# Substitutions in a nanobody designed against a streptococcal type VII secretion protein

A lysine on one strand of a Type VII secretion protein from Streptococcus offered a binder backbone hydrogen bonds, an aliphatic stem and a positive charge, all in one residue. This lysine and a neighboring helical surface lay within the modelled footprint of a designed nanobody (VHH). All structures and binding effects described here were computed, and none was tested experimentally.

Target sequence: MKIITVGIKWREQIYDLKLPTQVSFKRVKELICESFSMMNQELPSHFDLQVTNKSIVFYDDDQIADFPLGNGDQLEIVGRKK

Starting nanobody: QVQLQESGGGLVQAGGSLRLSCAASGTNIRLSLLGWYRQAPGKERELVASIFVGDLTDYADSVKGRFTISRDNAKNTVYLQMNSLKPEDTAVYYCAVELILLPRSERESLYWGQGTQVTVSS

Predicted complex (target, then binder):
């Protein structure tokens, strides 16, 4: 399996996330939600991820491995209306 | 604190089987990269098997088809089933847990057990 480390920005903090590339974008959002919950940090019930250093747009069923997302890339958690 | 306790090692004849266990505390293995490593005398520690989110697994070429990594999230325990053992599998086996999400300021993400000896006689 291939594993990458990406930066995740939420408010004023940056986190490093290790993730397998053989997962859907939806699954990545689930991992983030579960991981923040375990750190006792709340996220909006609906949020998006935006890639901030490259022109990549993901839909939920997209596989990460099919896109040029790699080590050191940056994503930001963006809240949405319910 | 993350703590790991391996068990299930021992002496076995070639062709035999052993099942290693690693009980974790202080973290939830569901959201971790889990691995078994081994170190034979005079050699460097090497990755044997890993399991990640979605039960994605990887194996060293020398153990493919003979070893199976698995986990039980409810018991917070990771396993290594070792079949068709060979004398060259003799080593101390270590469980490792790597946390997948950390604030960038944190540096400690990888934790090790104390190891369990596996000895395979001819």
């Amino acid at each position: 399996m291939k594993i990458i480390t990406v930066g995740i920005k939420w408010r004023e903090q940056i986190y490093d996330l290790k993730l397998p590339t053989q997962v859907s974008f939806k699954r990545v959002k689930e991992l983030i939600c579960e991981s923040f919950s375990m750190m006792n940090q709340e996220l909006p019930s609906h949020f998006d991820l935006q890639v901030t250093n490259k022109s990549i747009v993901f839909y939920d069923d997209d596989q990460i491995a099919d896109f040029p997302l790699g080590n050191g890339d940056q994503l930001e958690i963006v809240g949405r209306k319910k | 604190q993350v703590q790991l306790q391996e068990s299930g090692g021992g002496l076995v004849q070639a062709g035999g089987s052993l099942r290693l266990s690693c009980a974790a505390s202080g973290t939830n293995i569901r959201l971790s990269l889990l691995g078994w490593y081994r170190q034979a005398p005079g050699k460097e520690r090497e990755l044997v098997a890993s399991i990640f989110v979605g039960d994605l697994t990887d194996y060293a070429d020398s153990v493919k088809g003979r070893f199976t990594i698995s986990r039980d999230n409810a018991k917070n325990t990771v396993y290594l089933q070792m079949n068709s053992l060979k004398p060259e599998d003799t080593a101390v086996y270590y469980c490792a847990v790597e946390l997948i999400l950390l604030p960038r300021s944190e540096r400690e993400s990888l934790y090790w057990g104390q190891g369990t000896q596996v000895t395979v006689s001819s």

Residues were numbered sequentially along each chain, without an antibody numbering scheme. The nanobody's CDR3 ran along the target strand containing that lysine, K18, while CDR1 met the helical surface and CDR2 covered the region around target M1 and P20. Each mutant was compared with the parent sequence, the best design up to that point. All substitutions were in the binder.

## E98D and I100M

In CDR3, E98 formed a salt bridge with target K18, while I100 touched target L17 and paired with the K18 backbone. With E98D and I100M, the modelled interaction became stronger, and this mutant became the parent sequence. D98 kept the bridge, M100 additionally reached target K18 and L31 while retaining the backbone bond, and binder L99 gained a backbone hydrogen bond to K18. Flexible methionine may have filled the space between strand and helix better, although neither substitution was tested alone.

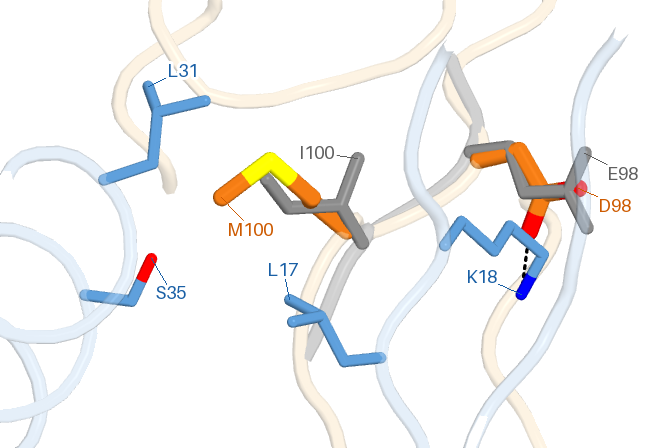
I100M and E98D beside target L17, K18, L31 and S35, with old side chains in gray, new ones in orange and target residues in blue. Each close-up shows one of several predicted models, with close polar atoms joined by dashes; only those that persist from model to model count as bonds in the text.

## S32A and G54D

Neither S32 in CDR1 nor G54 in CDR2 had a persistent target contact. The calculation favored S32A with G54D, and both were carried forward. A32 remained out of contact and binder L99 lost its hydrogen bond, but D54 formed a salt bridge with target R27. That new charge pair was the likeliest source of the gain, though an indirect effect of A32 remained possible.

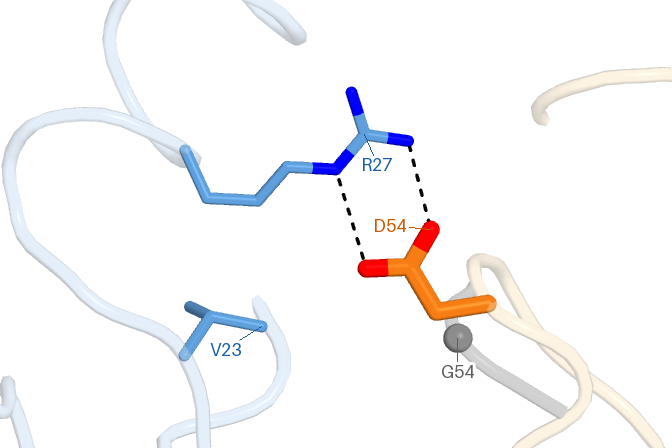
G54D with target V23 and R27.

## S50P and R104S

S50P changed a CDR2 residue that grazed target M1. R104S removed a CDR3 arginine that paired with the backbone of target I14 and formed a salt bridge with target D16. The modelled interaction was essentially unchanged, so the parent sequence stood. P50 rested against M1, while S104 kept the backbone pairing and hydrogen-bonded to both I14 and D16, perhaps compensating for the lost bridge.

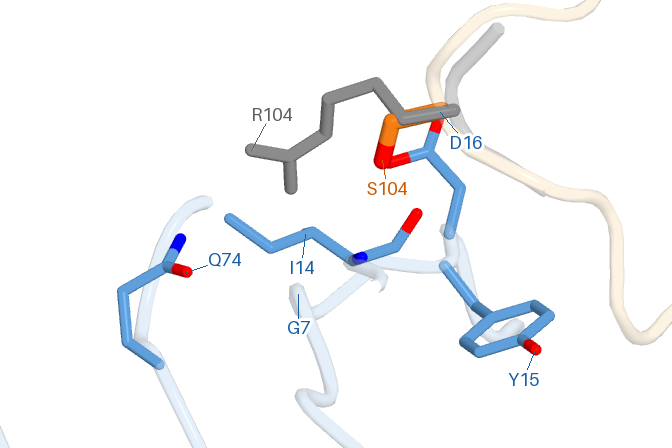
R104S with target G7, I14, Y15, D16 and Q74.

## L99K and L102I

Within CDR3, L99 only brushed target K18, and L102 paired with target D16 through its backbone. L99K and L102I together strengthened the modelled interaction and entered the parent sequence. The new residues made the same contacts as the old, leaving the gain unexplained, although β-branched residues such as isoleucine generally suit extended strands.

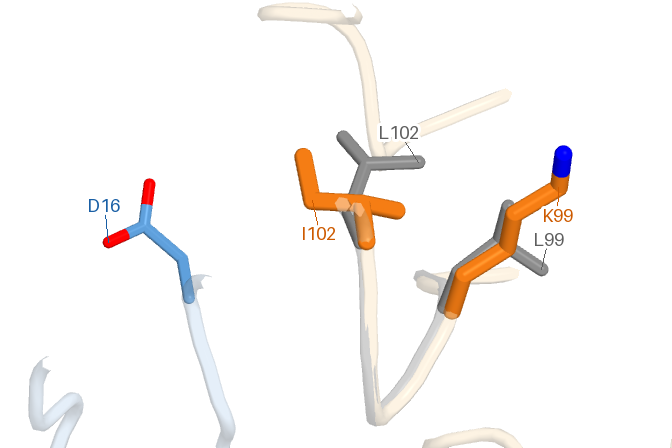
L102I and L99K with target D16.

## S50V and M100Q

S50V altered the serine at the fringe of target M1, and M100Q replaced the methionine lying against target L17 and L31. This mutant was strongly disfavored by the calculation. V50 touched target I3, and Q100 added a hydrogen bond to the target K18 backbone but lost L17. Binder L33 and L47 gained contacts, whereas CDR1 lost several with target E34 and M38. A polar amide may have suited the hydrophobic patch poorly, though V50 could also have shifted the interface.

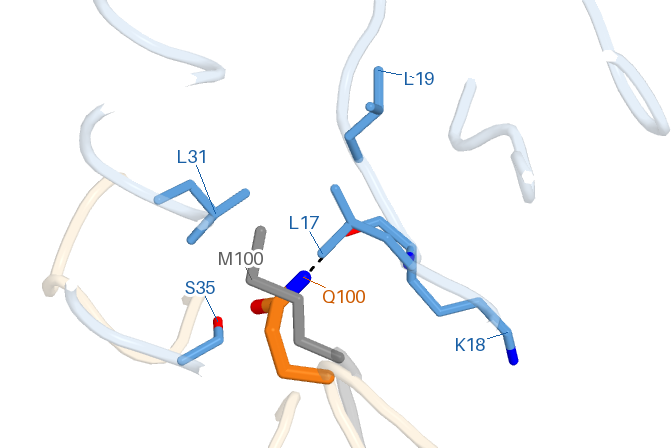
M100Q with target L17, K18, L19, L31 and S35.

## F52M and D58I

In CDR2, F52 spanned target M1, I3, K18, L19 and P20, and D58 hydrogen-bonded to the M1 backbone. Combining F52M with D58I weakened the modelled interaction. M52 no longer reached K18 or L19, and I58 touched M1 without a hydrogen bond. Losing either the broad aromatic face or the polar anchor could have accounted for the decline.

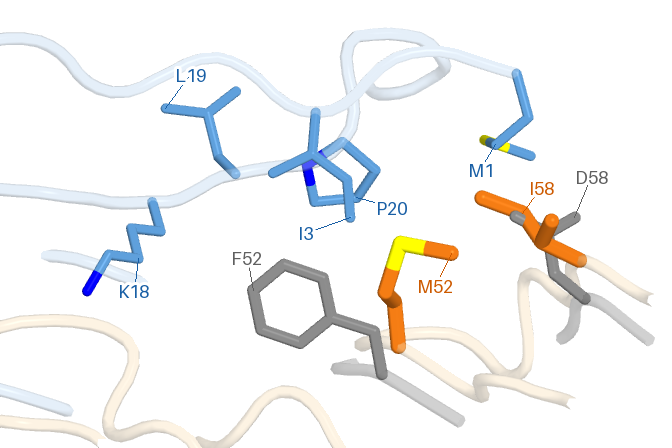
F52M and D58I with target M1, I3, K18, L19 and P20.

## V53F and D58W

V53F enlarged a CDR2 valine seated against target P20 and L31, while D58W replaced the aspartate bonded to target M1. The modelled interaction became much weaker. F53 extended to target V23 and W58 lay against M1, but the hydrogen bond was gone. The rings may have been too bulky for these sites, despite the added contact.

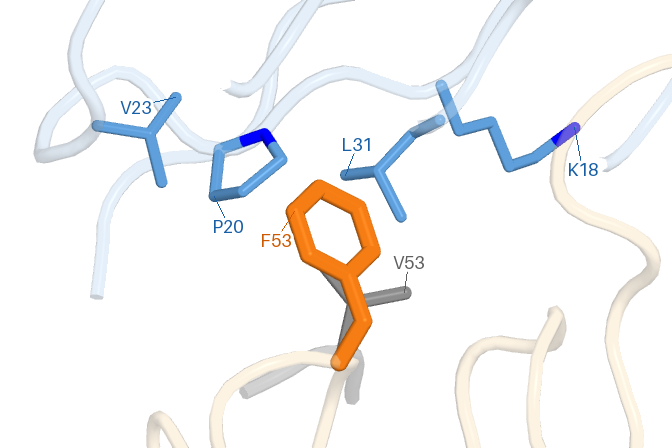
V53F with target K18, P20, V23 and L31.

## M100I and S109W

M100I restored the starting residue at the position facing target L17 and L31, and S109W replaced a CDR3 serine hydrogen-bonded to target K18. The calculation disfavored the pair by a wide margin. I100 retained methionine's partners, whereas W109 leaned on K18 without bonding to it. Crowding around the lysine was a plausible cause, possibly compounded by the reversion.

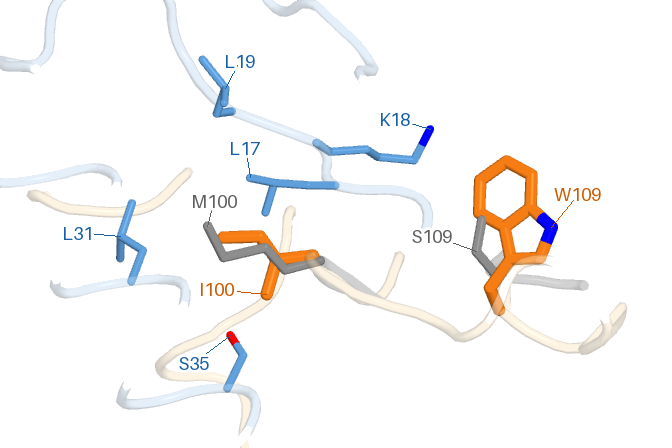
M100I and S109W with target L17, K18, L19, L31 and S35.

## L31F and R104Q

Binder L31, in CDR1, lay on target E34, S35 and M38, while R104 held its salt bridge to target D16. L31F with R104Q left the modelled interaction about where it was, and neither was retained. F31 covered the same helical surface. Q104 kept the backbone pairing, hydrogen-bonded to D16 and touched target Y15, again suggesting that a neutral polar group could stand in for arginine.

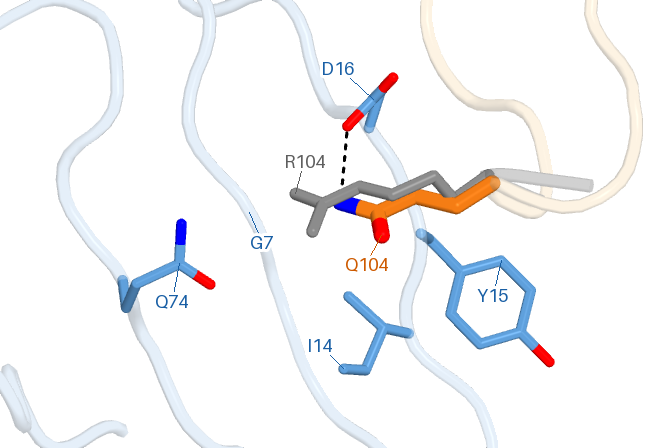
R104Q with target G7, I14, Y15, D16 and Q74.

## D98L and M100S

D98L removed the carboxylate paired with target K18, and M100S shortened the side chain touching target L17 and L31. A weaker modelled interaction resulted. L98 still touched K18, but S100 kept only its backbone bond, and binder S109 lost its hydrogen bond. Binder E108 formed a replacement salt bridge with K18, which apparently could not offset the combined losses.

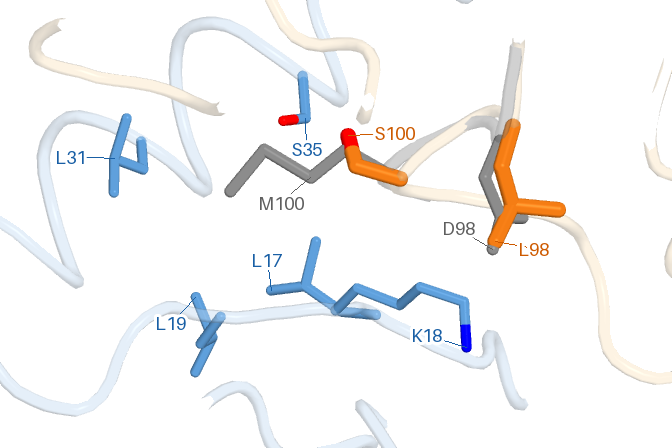
M100S and D98L with target L17, K18, L19, L31 and S35.

## V53T and M100I

Both V53 and M100 touched target L31, with V53 also meeting target P20 and M100 target L17. The mutant carrying V53T and M100I was disfavored by the calculation. T53 lost P20, perhaps because a hydroxyl suited this nonpolar surface less than a methyl did. I100 kept the same partners, so the contacts did not explain any preference for methionine.

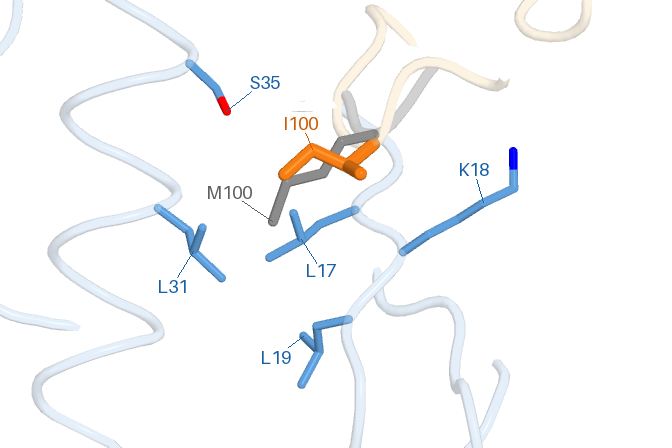
M100I with target L17, K18, L19, L31 and S35.

## L31G and I102F

L31G removed the binder side chain covering target E34, S35 and M38, while I102F altered the residue paired with the target D16 backbone. The modelled interaction weakened. G31 made no lasting contact, and F102 kept the pairing and added side-chain contact with D16. Binder F52 also lost target L19, and binder S109 its bond to target K18. Uncovering the helix probably contributed, although F102 could not be excluded as a cause.

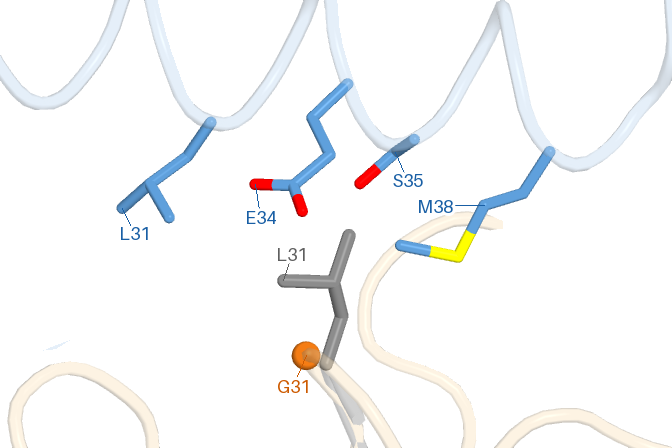
Binder L31G with target L31, E34, S35 and M38.

## V53W and R104H

V53W placed tryptophan where valine had met target P20 and L31, and R104H replaced the arginine bridging to target D16. The calculation strongly disfavored this combination. H104 hydrogen-bonded to D16, as the tolerated serine and glutamine had. W53 reached target R27, but binder F52 lost target K18 and L19, and binder L56 lost P20. Bulk at position 53 was thus the likelier problem, apparently displacing its CDR2 neighbors.

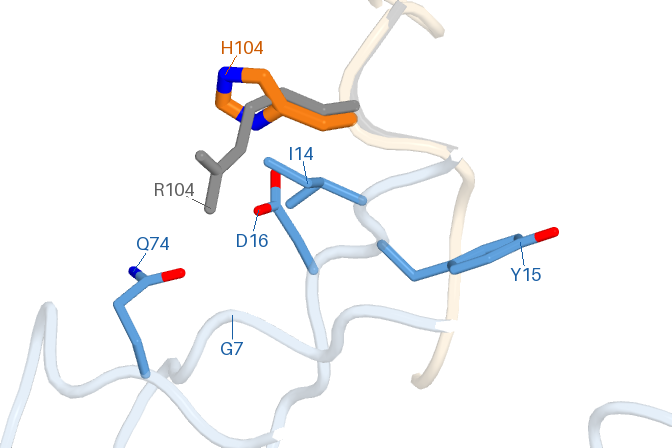
R104H with target G7, I14, Y15, D16 and Q74.

## L33I and L56R

L33 in CDR1 touched target I3, and L56 in CDR2 covered target M1 and P20. With L33I and L56R, the modelled interaction was far weaker. I33 added contact with target K18, while R56 left P20 and hydrogen-bonded to target Q22. Binder F52 lost target K18 and L19, and binder V53 lost P20, suggesting that one or both substitutions had unsettled the hydrophobic cluster.

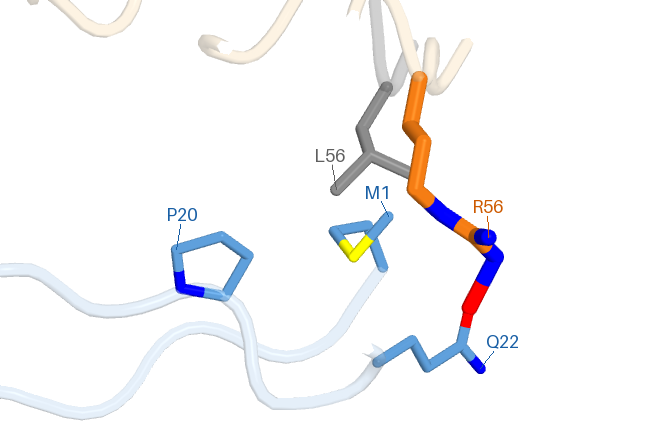
L56R with target M1, P20 and Q22.

## N28F and R30N

In CDR1, N28 rested on target M38 and R30 formed a salt bridge with target E34. N28F with R30N was neither favored nor disfavored by the calculation, and the parent sequence was kept. Both new residues touched M38, and the bridge disappeared. Either that charge pair contributed little or the added packing made up for it.

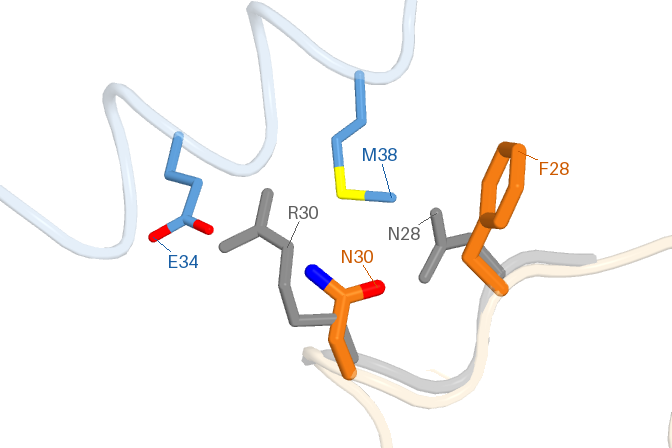
R30N and N28F with target E34 and M38.

## D54E and D58E

D54E and D58E lengthened the CDR2 carboxylates bonded to target R27 and the target M1 backbone, respectively. The modelled interaction showed no appreciable change, and the mutant was set aside. E54 kept the salt bridge and added target V23, while E58 lost M1 and only grazed target K2. Other contacts shifted, with binder L56 trading target P20 for K2 and I3, so gains and losses may have balanced.

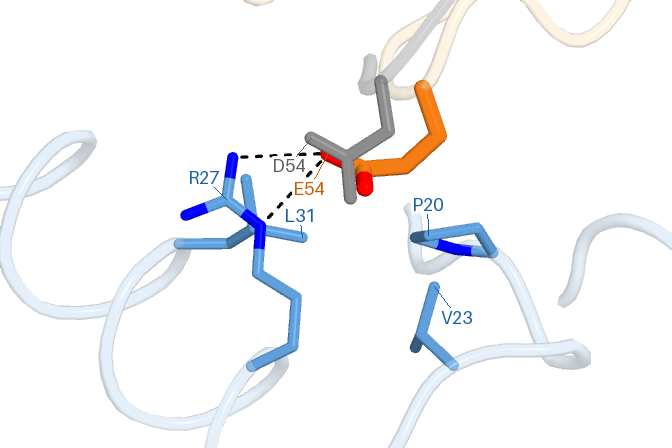
D54E with target P20, V23, R27 and L31.

## D98Y and R104F

D98Y and R104F put aromatic rings in place of the CDR3 residues forming salt bridges with target K18 and D16, respectively. The calculation disfavored the mutant. Y98 still touched K18 and F104 still paired with target I14, but both bridges vanished, as did the hydrogen bonds from binder D58 and S109. Unlike the polar replacements at position 104, phenylalanine offered D16 no partner, which may have added to the cost at K18.

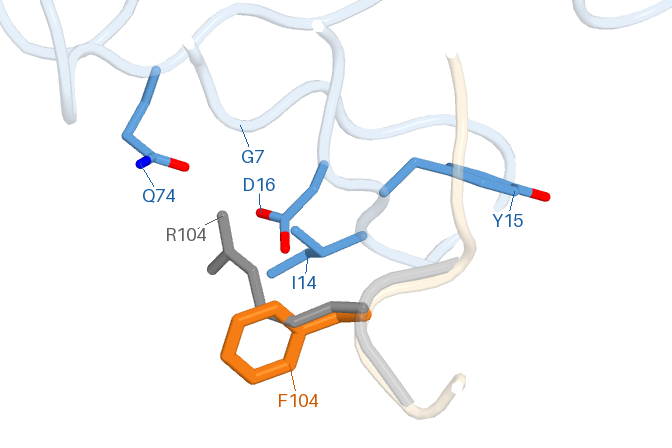
R104F with target G7, I14, Y15, D16 and Q74.

## The design carrying S32A, G54D, E98D, L99K, I100M and L102I

The best design overall was the parent sequence established by L99K and L102I. Its modelled interaction was far stronger than that of the starting nanobody, and its interface was predicted with confidence.

Final nanobody: QVQLQESGGGLVQAGGSLRLSCAASGTNIRLALLGWYRQAPGKERELVASIFVDDLTDYADSVKGRFTISRDNAKNTVYLQMNSLKPEDTAVYYCAVDKMLIPRSERESLYWGQGTQVTVSS

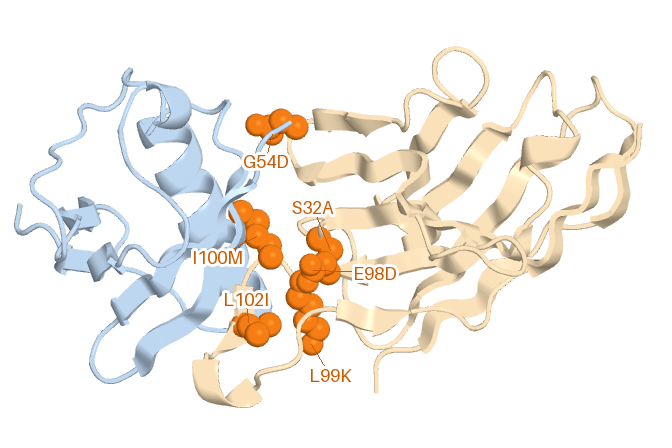
The final complex, with the target in pale blue, the binder in pale orange and side chains differing from the start as orange spheres.

Because substitutions came in pairs, the preferences at individual positions remained inferences. The predictions favored a CDR3 whose positions 100, 102 and 104 paired with the backbone of target K18, D16 and I14. On that strand, they favored methionine at 100 against target L17 and L31, an acid at 98 and a small polar residue at 109 beside K18, and a hydrogen-bonding side chain at 104. Binder L101, never varied, covered target Y15, L17, S35, F36 and M39.

Around target P20, the calculation favored a hydrophobic CDR2 cluster of F52, a compact V53 and L56, flanked by an acid at 54 facing target R27. In CDR1, either leucine or phenylalanine at 31 served against the helix, and the salt bridge from position 30 appeared replaceable. The changes to avoid, according to the predictions, were large rings at 53, 58 or 109, polar residues at 53, 56 or 100, glycine at 31, and loss of the charge at 98.